Substitutions in a nanobody modeled against coenzyme PQQ synthesis D

An asparagine at the junction of a strand and a helix marks this site on the target, coenzyme PQQ synthesis D from Caldicellulosiruptor. Around it lie hydrophobic side chains and several acidic residues.

Target sequence: MFKKNEFINVRQETEEEYIFFNTKTGETFLLNDIGYIIFECALKSMSMSDLVKNVCQKTNDDIEVANKTIENFIKILLEKNILIQGDTKE

Starting nanobody (VHH): QVQLQESGGGLVQAGGSLRLSCAASGTIDSIIKMGWYRQAPGKERELVAGIKSDGRTYYADSVKSRFTISRDNAKNTVYLQMNSLKPEDTAVYYCAADSNKYDPLPYWGQGTQVTVSS

Predicted structure:
Amino acid sequence: MFKKNEFINVRQETEEEYIFFNTKTGETFLLNDIGYIIFECALKSMSMSDLVKNVCQKTNDDIEVANKTIENFIKILLEKNILIQGDTKE
Amino acid sequence: QVQLQESGGGLVQAGGSLRLSCAASGTIDSIIKMGWYRQAPGKERELVAGIKSDGRTYYADSVKSRFTISRDNAKNTVYLQMNSLKPEDTAVYYCAADSNKYDPLPYWGQGTQVTVSS
Repeated sequence: MFKKNEFINVRQETEEEYIFFNTKTGETFLLNDIGYIIFECALKSMSMSDLVKNVCQKTNDDIEVANKTIENFIKILLEKNILIQGDTKE
Repeated sequence: QVQLQESGGGLVQAGGSLRLSCAASGTIDSIIKMGWYRQAPGKERELVAGIKSDGRTYYADSVKSRFTISRDNAKNTVYLQMNSLKPEDTAVYYCAADSNKYDPLPYWGQGTQVTVSS
């Protein structure tokens, strides 16, 4: 469903913090462990509903509580060119 | 909805000291840790120090023993005491706050400049 932008380098700074660096633009982003889980699930999931389920399984969160936050964060990752839509032509 | 305001930066001679402050406001009950990061020109932003809500602290190796992070819960303020400053410590220092897992984006302050002259 989603792919990582090939120009994004990811470095784990601590157990809970990940630096995402865009080698093309020089932009720096910091994701916490929850943000990184969302990012990883986005690369593996076939649909948005699967993505939300997979994140909540890893975080032990209620889907109803987390769904909107996860969806909004995916939109931010797309806007920042961290994620690229992979296989959607709509 | 957390706002962070840094202060305490400035120009200091090598070997000197500075104390940075980061005051948090807004929905501060959601904060699970706070920390300091720094970014020198042309370099990536890097961890300096952090403090978790349970009081545990952690430091980058390059600043350990010279810098101390602490928190004043009554003022919702985190401090970075920087001793034995070196020119290599010159950077913009940013305060960051991480909230609970339902808000995965950390909050950032605007940064405060620290300049250490030789």

All structures and binding outcomes here are computed predictions, and none has been measured. Numbering is sequential along each chain and follows no antibody scheme. Target residues are labeled as such, and all others belong to the binder.

In the starting model, CDR3 meets target N32, I34, D61 and F73. K33 in CDR1 and K52 in CDR2 pair with target E17 and E16, respectively, while framework residues lie against the target's strands. Each mutant is made from and compared with the parent, the best design at that point.

(1) The modeled complex suggests that L105K does not appreciably change binding. In the parent, this CDR3 leucine rests against target F73. The lysine cannot be placed reliably, so contacts do not explain why a charge is tolerated. The parent is kept.

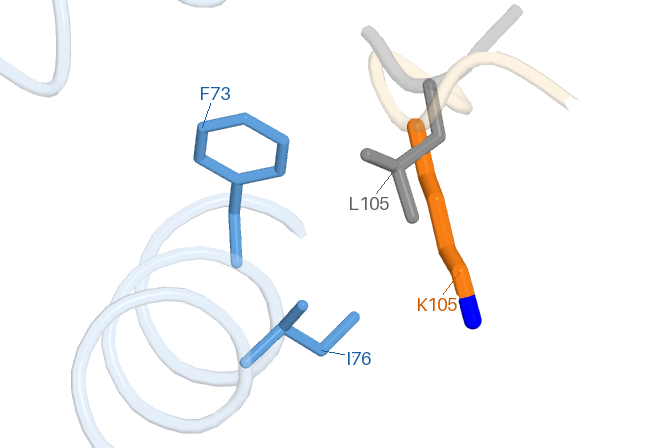
L105K near target F73 and I76, with the old side chain in gray, the new one in orange and target residues in blue. Dashes in these pictures mark polar contacts in a single prediction; the discussion ignores those that don't recur across predictions.

(2) Against the parent, D103E+P104S+L105N is predicted to leave binding about the same and is not adopted. In the parent's CDR3, D103 only grazes the target, P104 makes a backbone hydrogen bond with target N32 and touches target I34, I38 and F73, and L105 meets target F73. The mutant's pose is too uncertain to show what replaces these contacts.

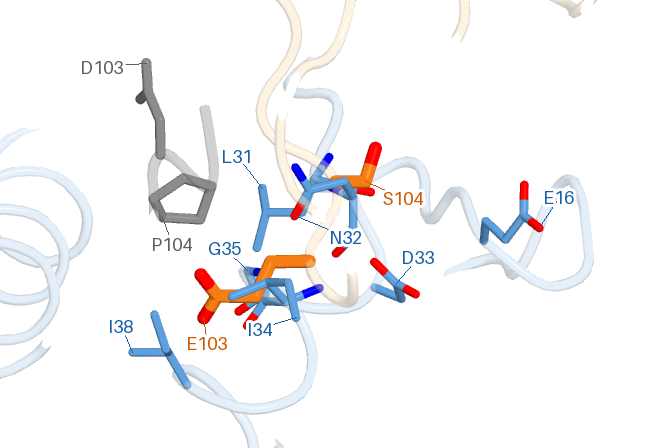
P104S and D103E laid onto the parent's pose, near target N32, I34 and I38.

(3) Y58I+K101R+P106Y greatly improves predicted binding. In CDR3, P106 touches only target L30, whereas Y106 lies against target E17, L30, L31 and N32, hydrogen-bonds to target E17 and pairs backbones with target L30. P104 also pairs backbones with target N32, and L105 reaches target F29, suggesting that the loop now aligns with the strand edge. I58 in CDR2 settles against target T14. R101 gives up the salt bridge to target D61 and gains a backbone hydrogen bond with target N32, while K33 loses target E17. The tyrosine's share of the gain is not isolated, and all three substitutions carry forward.

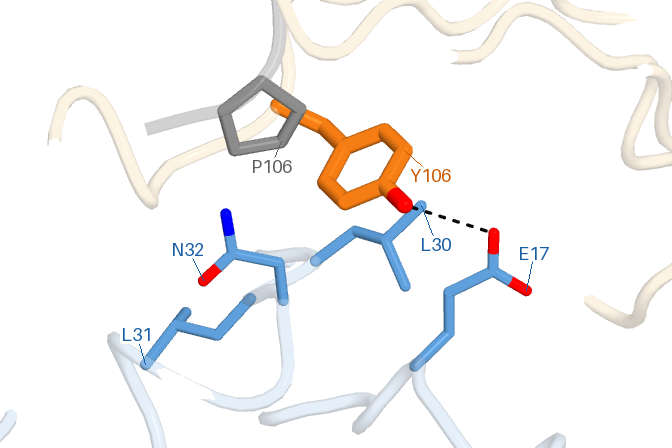
P106Y with target E17, L30, L31 and N32.

(4) The model suggests that Y102D leaves binding essentially unchanged. The CDR3 tyrosine hydrogen-bonds to target D61 and leans on target T69, whereas the aspartate only brushes target T69 and F73. The tyrosine's contacts therefore appear dispensable. The parent stands.

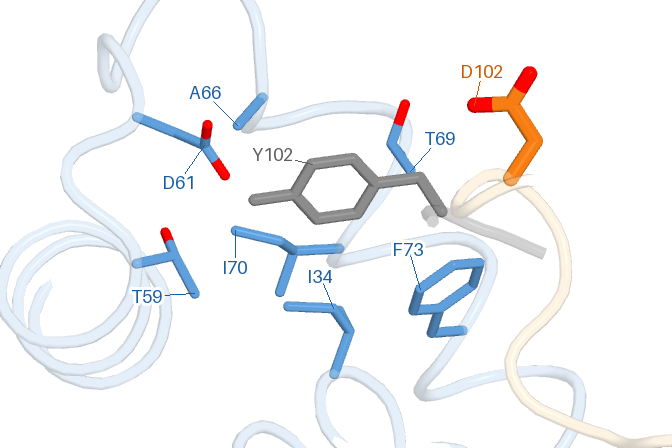
Y102D with target D61, T69 and F73.

(5) P104N+L105I+Y106F is predicted to bind about as well as the parent, which is retained. N104 adds a hydrogen bond to target N32, and I105 extends to target F73 and K80. F106, lacking the hydroxyl, loses the bond to target E17, and Y102 loses its bond to target D61. Both backbone pairings and the ring's packing survive, which may be why the changes are tolerated.

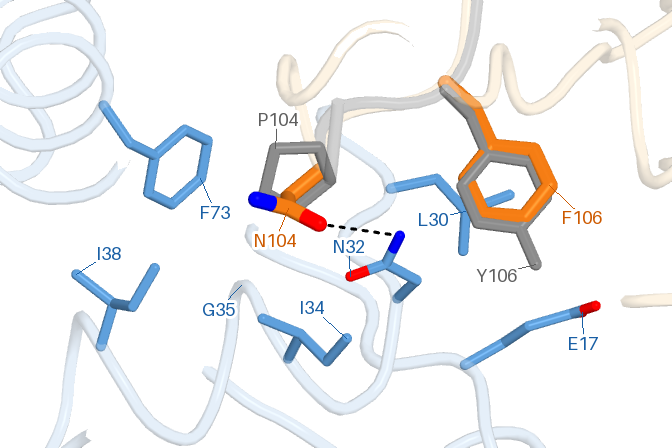
P104N and Y106F with target E17, L30, N32 and F73.

(6) D98F+D103E+L105T greatly weakens predicted binding and is discarded. F98 in CDR3 trades a hydrogen bond to target N32 for packing against target E17, L30 and N32, while E103 stays peripheral. The smaller, polar T105 leaves target F29 and L31, and P104 loses its backbone pairing with target N32. Loosening of the loop from the strand is a plausible cause, though no single substitution can be blamed.

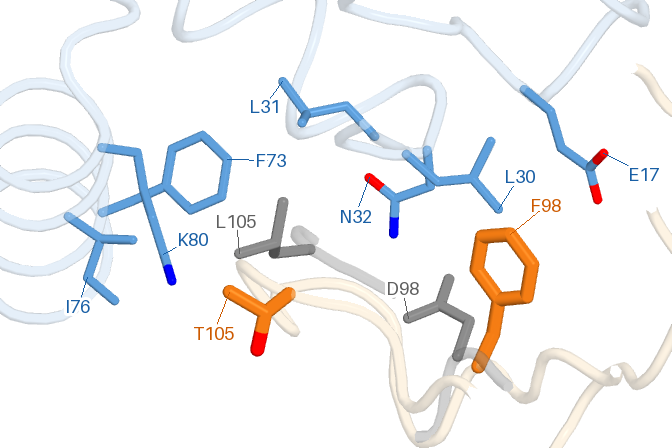
L105T and D98F with target E17, L30, L31 and N32.

(7) The modeled complex suggests that I58N makes little difference to binding. The asparagine keeps only a glancing contact with target T14, and K33 switches its salt bridge from target E16 to E17. Hydrophobic packing at position 58 thus seems to contribute little. The parent is kept.

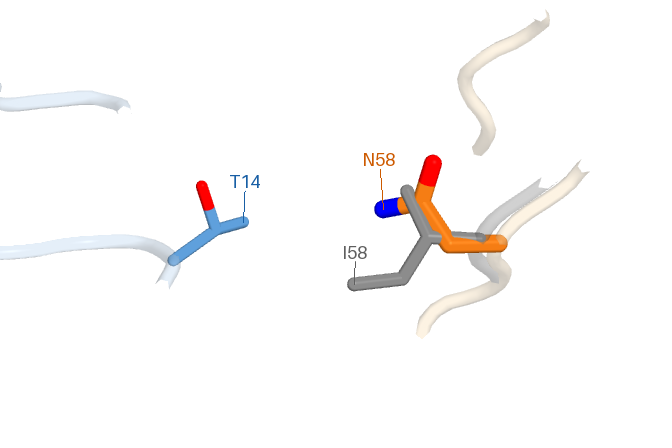
I58N beside target T14.

(8) Against the parent, I58T+N100L+P104V is predicted to give a poorer binder and is dropped. T58 largely withdraws from target T14, and L100 in CDR3 loses a marginal contact with target N32. V104 preserves the backbone pairing and adds packing against target N32 and I34, but neighboring L105 loses target F29. That shift may outweigh the added packing.

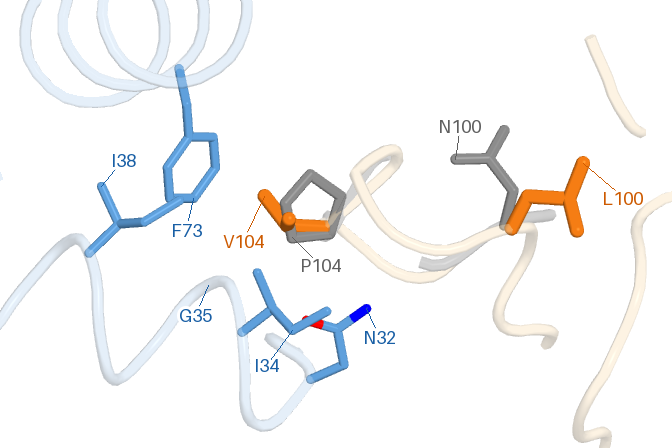
P104V and N100L with target N32, I34, G35 and F73.

(9) I28G improves predicted binding, and this mutant becomes the parent. Neither residue at this CDR1 position makes a lasting contact with the target, and framework Y37 loses its hydrogen bond to target E17. The contacts do not explain the gain, although glycine may allow the loop a more favorable shape.

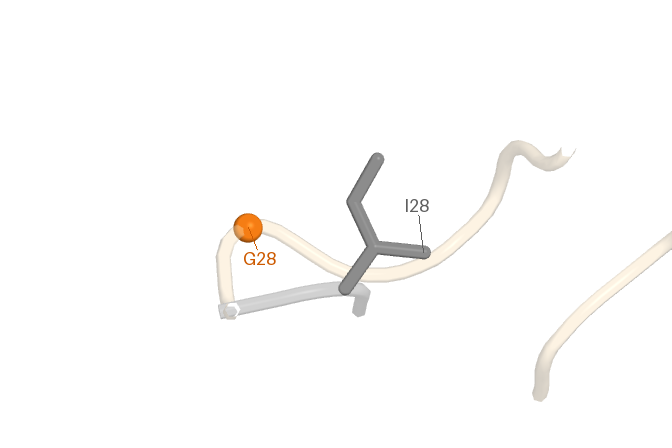
I28G, with no target residue near enough to be drawn.

(10) The model suggests that K33N+R101Y+Y106F loosens binding, so the parent remains. N33 forfeits the lysine's salt bridges to target E16 and E17. F106 loses its hydrogen bond to target E17, although Y37 regains one, and Y101 bonds to target D61 in place of target N32. Since F106 is tolerated in mutant 5, the removal of two positive charges near acidic target residues is a likelier cause.

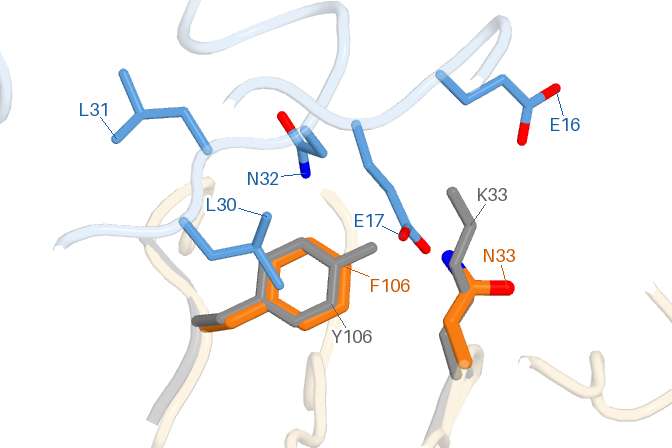
Y106F and K33N with target E16, E17, L30 and N32.

(11) K33S+D98L+L105V is predicted to bind less well than the parent and is set aside. S33 cannot form the salt bridges to target E16 and E17. L98 still touches target N32 but without a hydrogen bond, and the shorter V105 keeps target L31 while exchanging target F29 for F73. Lost charge pairing and reduced reach along the strand may both contribute.

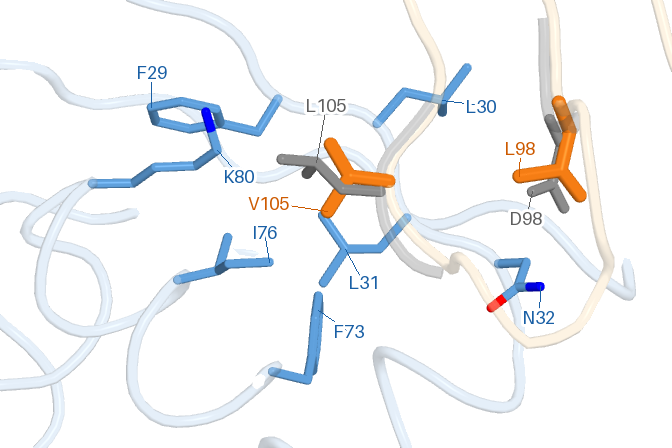
L105V and D98L with target F29, L31, N32 and F73.

(12) D54G has no clear effect on predicted binding and is not adopted. Neither aspartate nor glycine at this CDR2 position engages the target consistently, which fits the neutral result.

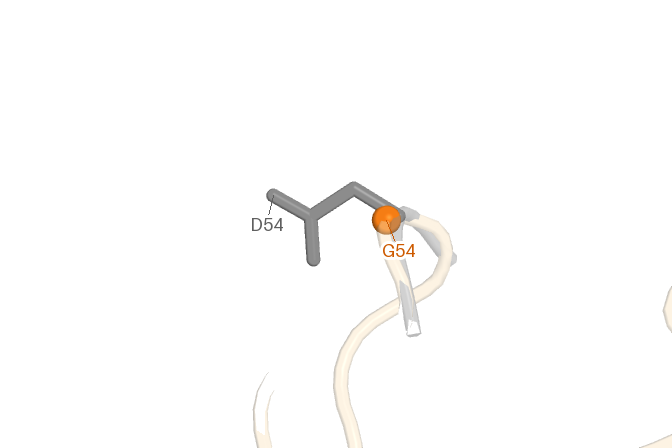
D54G, with no target residue within drawing range.

(13) The modeled complex suggests that K33H+Y102R+P104W loosens binding, and the parent is retained. W104 spreads across the target helices, adding target I38, T69 and I70, and R102 forms a salt bridge with target D61. However, the largely neutral H33 loses target E16 and E17, and R101 releases target N32 and I34. The broader hydrophobic contact apparently fails to offset these losses.

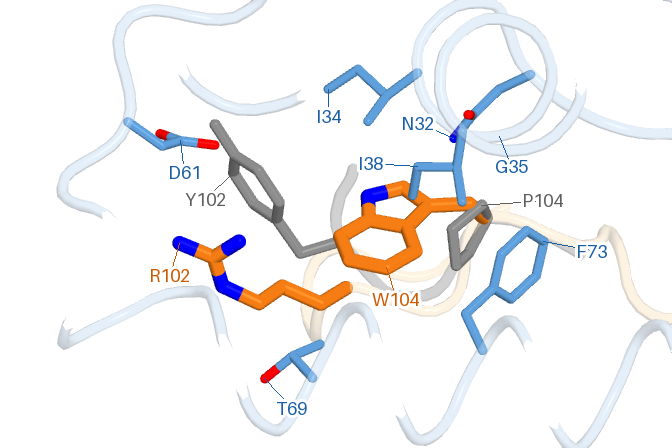
P104W and Y102R with target I34, I38, D61, T69 and F73.

(14) Against the parent, D98V+P104Q+L105A is predicted to give a far poorer binder and is discarded. V98 falls away from target N32, although Q104 keeps its backbone pairing and adds a hydrogen bond there. A105 touches target F73 instead of target F29 and L31, and Y102 loses its bond to target D61. As in mutant 6, a large loss accompanies a small residue at 105, but both mutants also alter position 98.

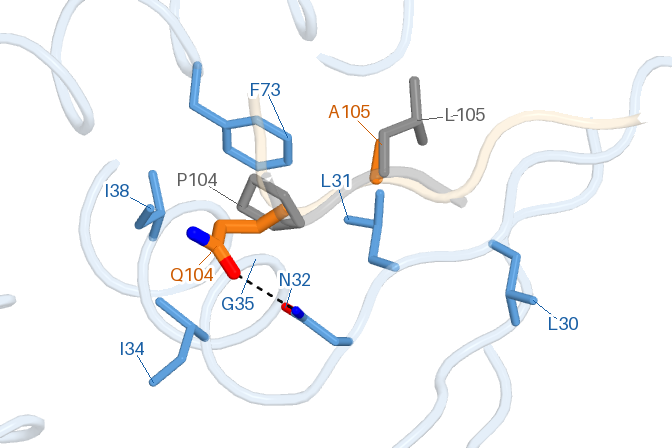
P104Q and L105A with target L31, N32, I34 and F73.

(15) I58N+S99L+N100S improves predicted binding, and all three substitutions carry forward. N58 only skims target T14 and E17. In CDR3, position 99 stays clear of the target and position 100 remains marginal to target N32. Elsewhere, Y37 regains its hydrogen bond to target E17, and K33 nestles against that glutamate while losing target E16. Because I58N alone is neutral in an earlier parent, the gain may arise indirectly from the CDR3 changes.

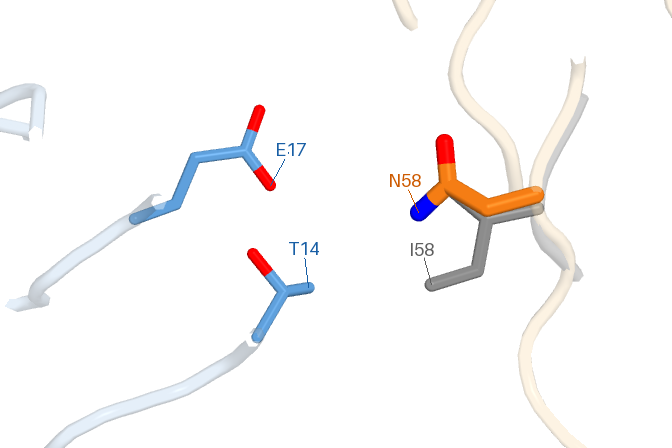
I58N with target T14 and E17.

(16) The model suggests that I32D does not appreciably change binding. This CDR1 position has no stable target contact before or after, and adjacent K33 loses its packing against target E17 but keeps the salt bridge. The parent stands.

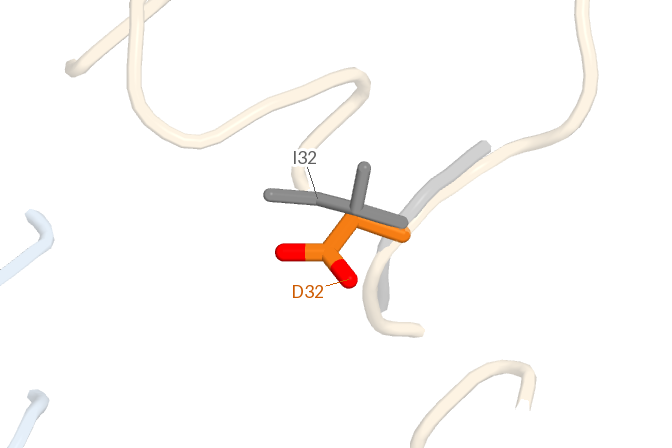
I32D, with no target residue close enough to appear.

(17) I31V+D54G+D98L is predicted to give a better binder and becomes the parent. Positions 31 in CDR1 and 54 in CDR2 remain off the interface. L98 keeps contact with target N32 but gives up the hydrogen bond. Removing two negative charges may help near an acidic site, yet D54G alone is neutral and D98L also occurs in the weaker mutant 11, so the source of the gain is unresolved.

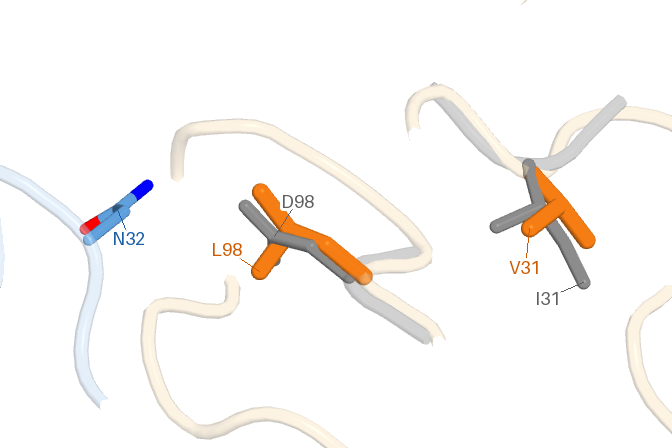
D98L and I31V with target N32.

(18) R56S has essentially no effect on predicted binding. Neither side chain at this CDR2 position holds a contact with the target, so the arginine's charge appears unimportant. The parent is kept.

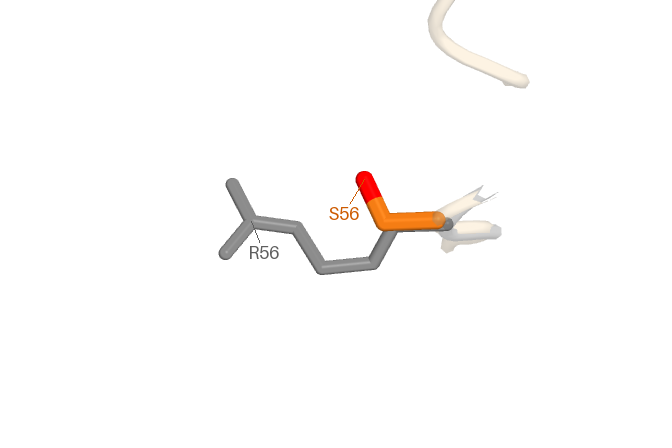
R56S, with no target residue near enough to be shown.

The best design overall is mutant 17, which differs from the start by I28G+I31V+D54G+Y58N+D98L+S99L+N100S+K101R+P106Y. It is predicted to bind far better than the starting nanobody, and its interface is modeled with confidence.

Final sequence: QVQLQESGGGLVQAGGSLRLSCAASGTGDSVIKMGWYRQAPGKERELVAGIKSGGRTNYADSVKSRFTISRDNAKNTVYLQMNSLKPEDTAVYYCAALLSRYDPLYYWGQGTQVTVSS

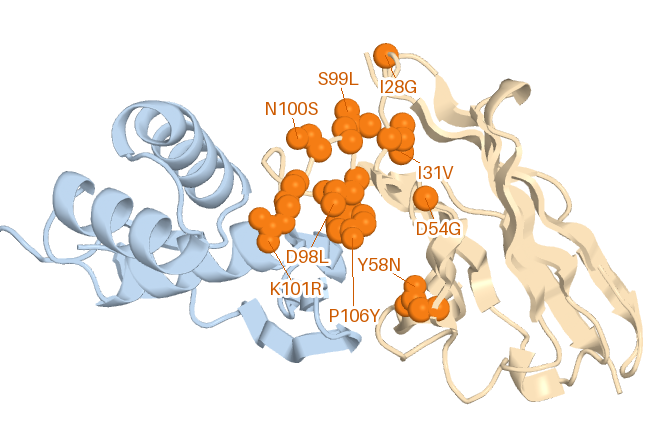
The whole final complex, with the target in pale blue, the binder in pale orange and side chains that differ from the start as orange spheres.

The predictions favor a CDR3 that runs along the target's strand edge, with positions 104 and 106 pairing backbones with target N32 and L30. Position 106 suits an aromatic ring, with tyrosine adding a bond to target E17. Position 105 suits leucine or isoleucine, hydrophobic and large enough to reach both target F29 and L31. Proline suffices at 104, where no mutant with added contacts improves predicted binding.

The models also favor lysine at 33 beside target E16 and E17, and they accommodate arginine at 101, which pairs with target D33 in the final complex. K52 and framework residues Y37, E44, R45, L47 and W108 complete the interface but are never varied. Positions 58 and 102 appear permissive, and changes away from the interface, such as glycine at 28, can help. The predictions disfavor replacing K33, shrinking L105 or disturbing the backbone pairing, although the evidence for each comes from mutants with several substitutions.